# Fitting a nanobody to an acidic loop on an S4 domain protein

This site on an RNA-binding S4 domain-containing protein from Actinomycetota poses a mixed chemical problem. Exposed backbone and acidic side chains lie between hydrophobic patches, so a binder must cover nonpolar surface while compensating polar groups for the water they lose.

Target sequence: MTSEPVIEVPIHDDAIRLGQLLKLSGVVEDGAEARELIQTGRVSVDGEVETRRAHQVAPGSRVELPGVVLTVVHAGTES

Starting nanobody: QVQLVESGGGLVQPGRSLRLSCAASGYDVSVLTRAWYRQAPGKQRELVASISLYGSTKYADSVKGRFTISRDNGKNTVYLQMNSLKPEDTAVYYCNVRHTEYWGQGTQVTVSS

All structures and binding effects here are computed rather than measured, and they may be mistaken. Numbering is sequential along each chain, with no antibody scheme. Each mutant is built on and compared with the template, the best design so far.

## CDR2 and its neighbours along the acidic loop

Once S50T/Y54P is made, the binder is predicted to grip the target far more loosely than the template does. Binder Ser50 originally hydrogen-bonds to target Glu29, while Tyr54 lies against target Val28, Glu33, Leu37 and Pro66 and bonds to the Pro66 backbone. The mutant cannot be placed reliably. Proline removes the ring and constrains CDR2, but either substitution could be responsible.

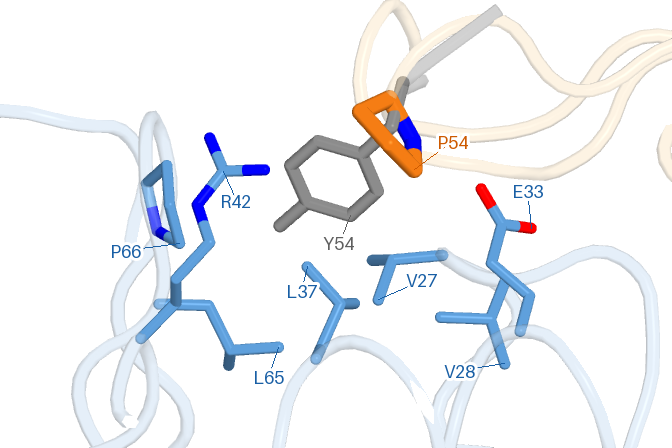
Y54P laid onto the template's pose near target Glu33, Leu37 and Pro66, with the old side chain gray, the new one orange and target residues blue. Dashes in these pictures mark polar contacts in a single prediction; a bond that most other predictions lack is treated as absent in the text.

With Y54L introduced, the nanobody becomes a weaker binder in the prediction, and its pose is uncertain. Leucine is hydrophobic but has neither tyrosine's flat ring nor its hydroxyl, which suggests that the patch around target Pro66 needs more than nonpolar bulk.

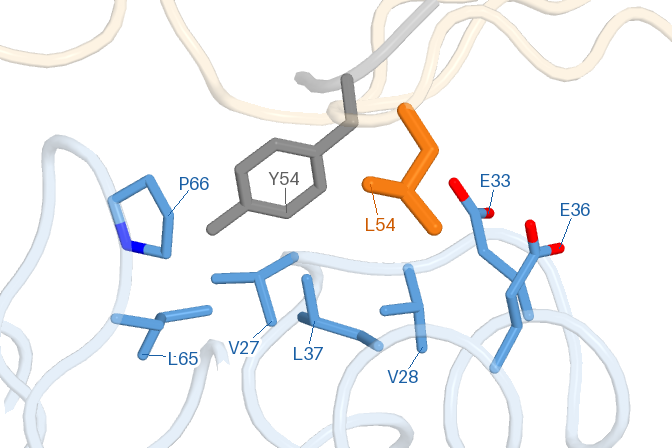
Y54L beside target Val28, Leu37 and Pro66.

The V31L/K58Y change is predicted to hurt binding. In CDR1, Leu31 keeps target Pro5 and Ile7 but loses valine's contacts with target Val27 and Val68. In CDR2, Tyr58 still touches target Glu29 but gives up lysine's salt bridge to target Asp30. The bridge from binder Arg98 to target Glu29 also disappears, so both packing and charge pairing may suffer.

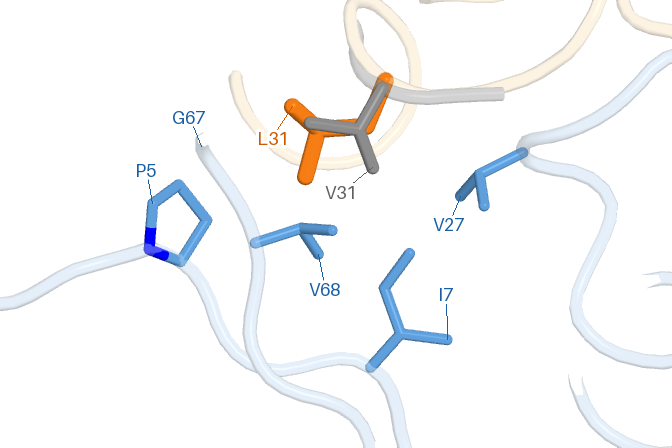
V31L among target Pro5, Ile7, Val27 and Val68.

The substitution pair Y54N/K58N is expected to underperform the template by a wide margin. No dependable pose emerges. Short, neutral asparagines probably replace neither the ring over target Leu37 and Pro66 nor the charge beside target Asp30.

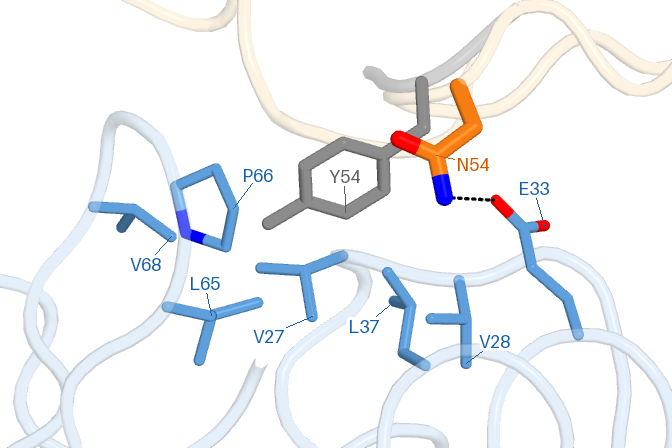
Y54N facing target Glu33, Leu37 and Pro66.

After T33A/L53W, the modelled grip is much looser than the template's. Binder Thr33 hydrogen-bonds to the backbone of target Gly26 and Val28, whereas binder Leu53 only grazes the target. Alanine may leave a gap and tryptophan may crowd the surface, but the mutant's placement is too uncertain to tell.

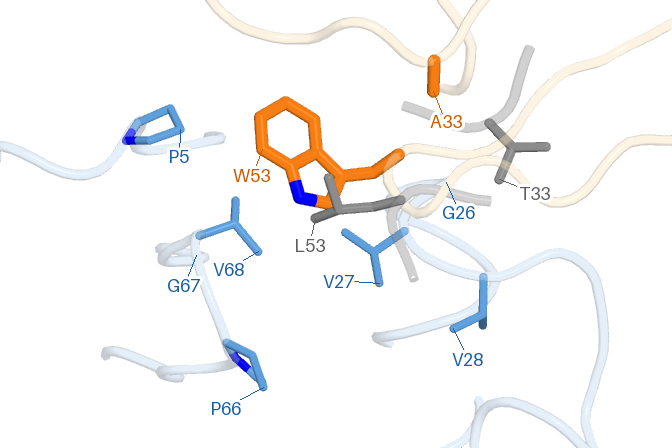
T33A/L53W with target Gly26, Val27, Val28 and Pro66.

S52T alone yields a far weaker predicted binder, with no trustworthy pose. The template's Ser52 sits against target Val28 and Glu29 and hydrogen-bonds to target Glu33. Threonine retains the hydroxyl, so its extra methyl probably crowds this space or turns the hydroxyl away.

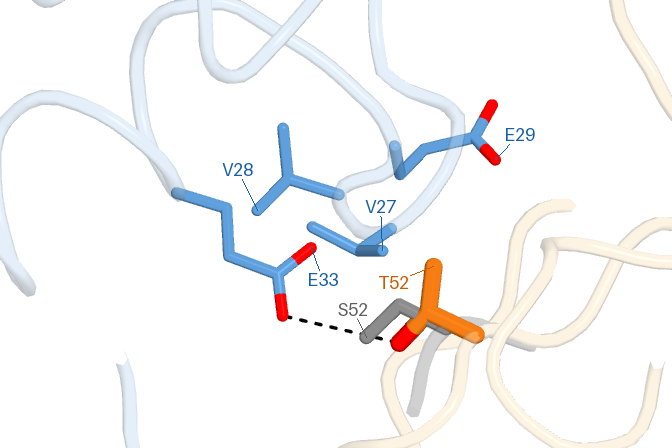
S52T next to target Val28, Glu29 and Glu33.

## CDR1 and CDR2 at the exposed backbone and hydrophobic patch

The L32K/T33V change is predicted to help binding, and this mutant becomes the template. Binder Lys32 keeps leucine's contact with target Gly26 and also reaches target Ile7. Binder Val33 preserves the main-chain bond to Gly26 and trades threonine's other hydrogen bonds for packing against target Val28 and Glu29. Valine has nearly threonine's shape and may be cheaper to bury, though the gain could come from either position.

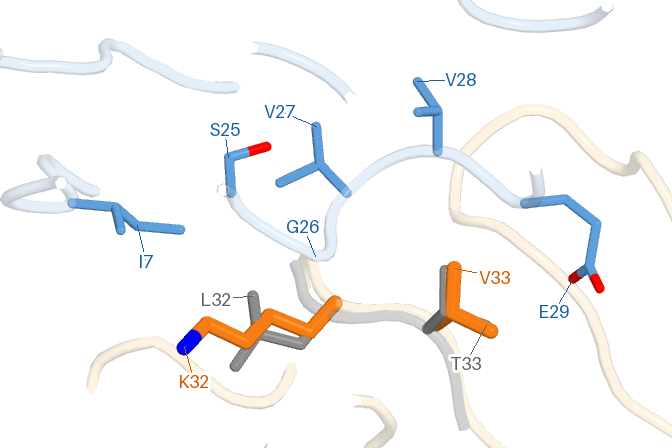
L32K/T33V alongside target Ile7, Gly26, Val28 and Glu29.

Against this template, V33I/L53E is computed to fall far short. Its bound position is unresolved. Isoleucine may overfill the space that binder Val33 occupies against the target loop, while glutamate puts a negative charge where Leu53 skims nonpolar target Val27 and Pro66.

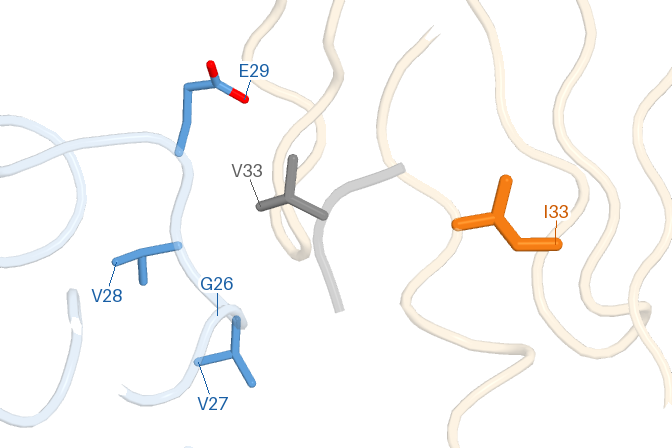
V33I laid onto the template's pose by target Gly26, Val28 and Glu29.

Once S52G/K58R is made, the binder is expected to hold the target more loosely. Binder Gly52 loses the hydrogen bond to target Glu33, and Arg58, although still positive, loses the salt bridge to target Asp30. The pose shifts: binder Leu53 gains packing and a main-chain bond to target Val27, while binder Val33 loses its bond to target Gly26. The new contacts apparently do not repay the losses.

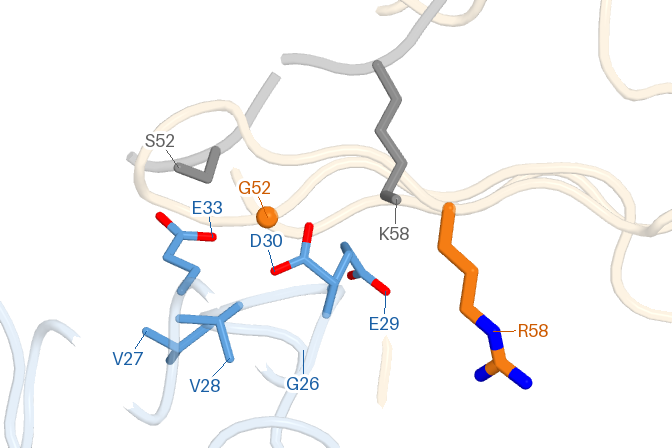
S52G/K58R near target Glu29, Asp30 and Glu33.

Introducing V31I/V33T weakens the binder in the model. Binder Ile31 loses target Val68, and the restored Thr33 exchanges valine's packing for a hydrogen bond to the backbone of target Val28. Binder Leu53 gains a main-chain bond to target Val27, but the lost packing seems to matter more.

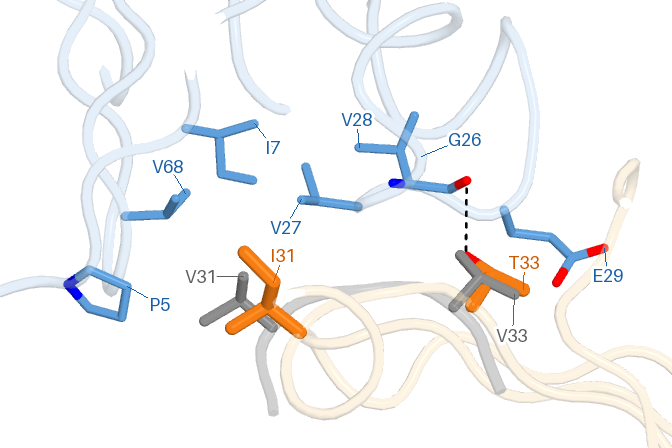
V31I/V33T with target Ile7, Gly26, Val28 and Val68.

The V31P/S52A change is predicted to hurt binding severely, leaving no reliable pose. Proline may distort CDR1 where Val31 meets target Pro5, Ile7 and Val68, and alanine lacks the hydroxyl that bonds to target Glu33.

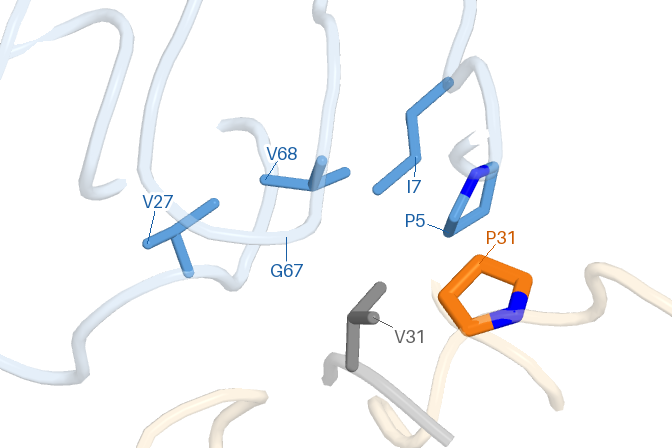
V31P beside target Pro5, Ile7 and Val68.

D28G is computed to outperform the template and is carried forward. Binder Asp28 rests against target Ile7, whereas glycine only brushes target Pro5 and Ile7. Elsewhere, binder Arg98 gains contact with target Gly26, and binder Ser52 loses target Val28. Removing a carboxylate from a hydrophobic patch on an acidic target may be the benefit, or glycine may let CDR1 relax.

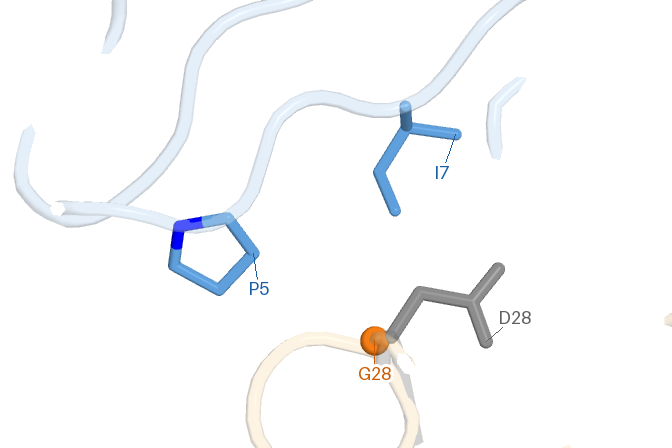
D28G near target Pro5 and Ile7.

## CDR3 and the CDR1 edge

With Y27M/R98Y, the predicted grip is looser than the template's. Binder Tyr27 touches target Pro5 and hydrogen-bonds to the backbone of target Val6, but methionine makes no lasting contact. Binder Tyr98 keeps target Gly26 while forfeiting arginine's salt bridge and hydrogen bond to target Glu29. New CDR2 contacts with Glu29 appear insufficient to compensate.

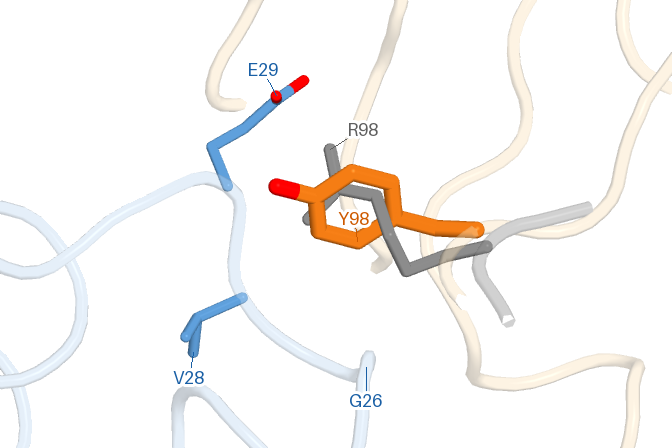
R98Y facing target Gly26, Val28 and Glu29.

Once V31I/H99R is introduced, the nanobody is modelled as a weaker binder. This time binder Ile31 retains all of valine's partners. Binder Arg99 lies against target Leu24 and Gly26 but lacks histidine's hydrogen bond to the Leu24 backbone. That loss or the added bulk at position 31 could account for the result.

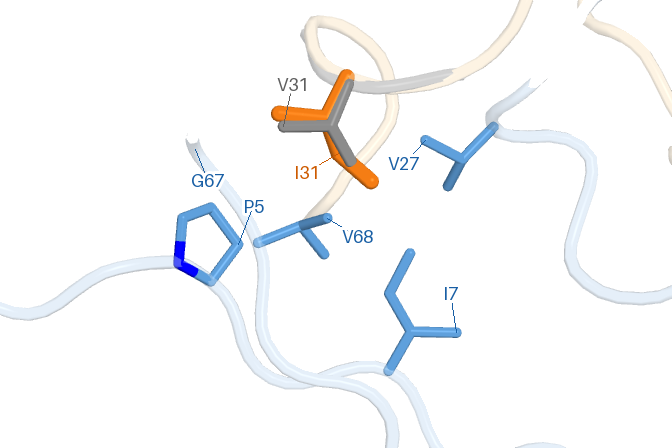
V31I among target Pro5, Ile7 and Val68.

The E101P change is expected to hurt binding. Neither residue at this CDR3 position touches the target consistently, so contacts do not explain the outcome.

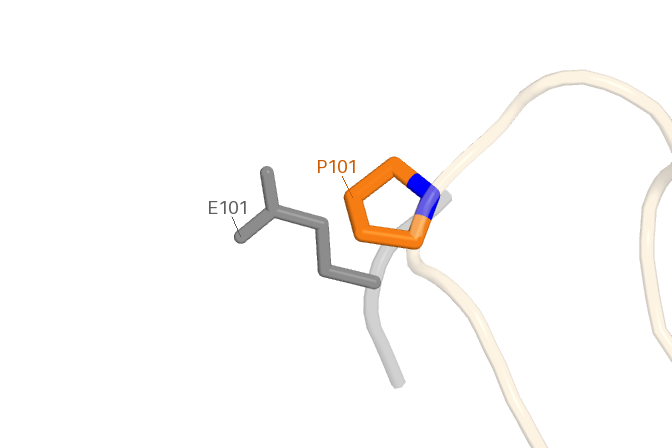
E101P, with no target residue close enough to draw.

## In and around CDR2

S52Y/L53F is predicted to underperform the template heavily, and no convincing pose is found. Aromatic rings replace the small serine bonded to target Glu33 and a leucine that hardly meets the target. Crowding is plausible, as with threonine at binder position 52.

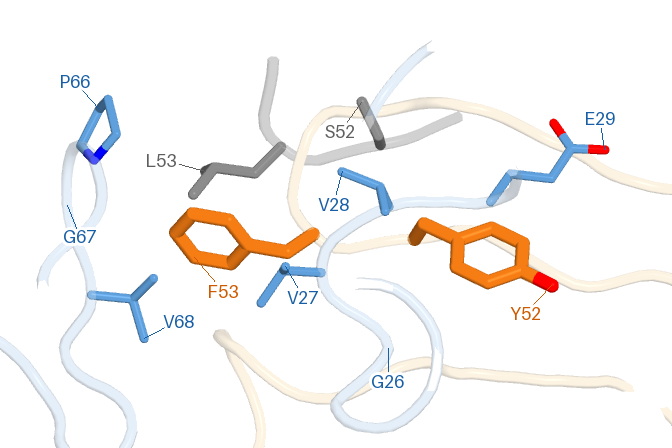
S52Y/L53F by target Val27, Val28, Glu29 and Pro66.

After Y54V, the computed grip is far looser and the placement doubtful. Valine is probably too short to span target Val27, Glu33, Leu37 and Pro66 as tyrosine does, and its side chain cannot hydrogen-bond to the Pro66 backbone.

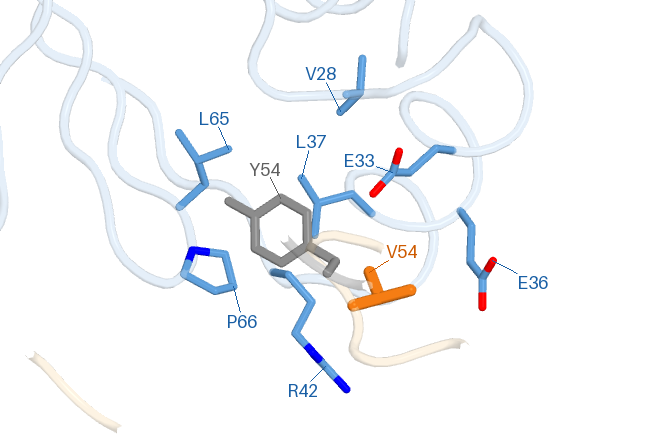
Y54V opposite target Glu33, Leu37 and Pro66.

With I51T/E101P, the nanobody becomes a tighter binder in the prediction, and both substitutions are kept. Binder Thr51, like isoleucine, only grazes target Glu29, and Pro101 makes no steady contact. Elsewhere, binder Tyr27 gains packing against target Ile7 and a bond to the backbone of target Glu8, while binder Ser56 reaches Glu29 and Tyr54 loses target Val27. Since E101P alone is unfavorable, Thr51 appears to make the difference, alone or together with proline, perhaps by adjusting how the loops sit.

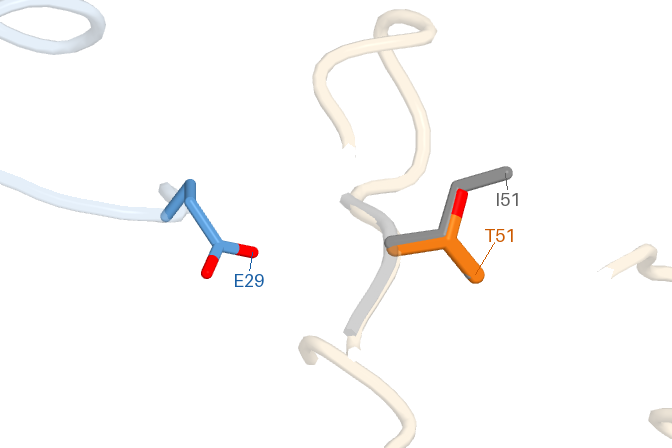
I51T near target Glu29.

## The whole interface

This last mutant is the best design overall, combining D28G/L32K/T33V/I51T/E101P. It is predicted to bind far better than the starting nanobody, through a confidently modelled interface.

Final nanobody: QVQLVESGGGLVQPGRSLRLSCAASGYGVSVKVRAWYRQAPGKQRELVASTSLYGSTKYADSVKGRFTISRDNGKNTVYLQMNSLKPEDTAVYYCNVRHTPYWGQGTQVTVSS

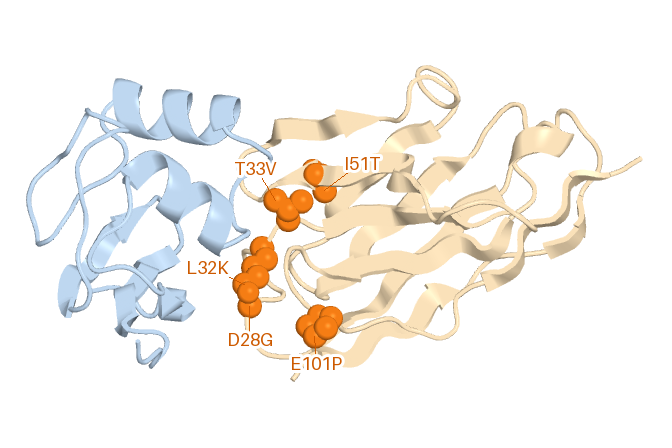
The final complex, with the target pale blue, the binder pale orange and side chains that differ from the start as orange spheres.

The predictions favor compact hydrophobic side chains in CDR1: Val31 on the patch formed by target Pro5, Ile7 and Val68, and Val33 against the target loop, its backbone bonded to target Gly26. Tyr27, Gly28 and Lys32 complete that side of the binder. In CDR2, they favor a small hydroxyl at Ser52 for target Glu33, and the ring and hydroxyl of Tyr54 for target Leu37 and Pro66. Single substitutions support both of these preferences.

Around the acidic loop, the favored design pairs binder Lys58 with target Asp30, binder Ser50 and Arg98 with target Glu29, and binder His99 with the backbone of target Leu24, although these positions are changed only in double mutants. The predictions argue against adding bulk at binder positions 31, 33, 52 or 53, replacing Tyr54, keeping aspartate at 28, or giving up the salt bridges.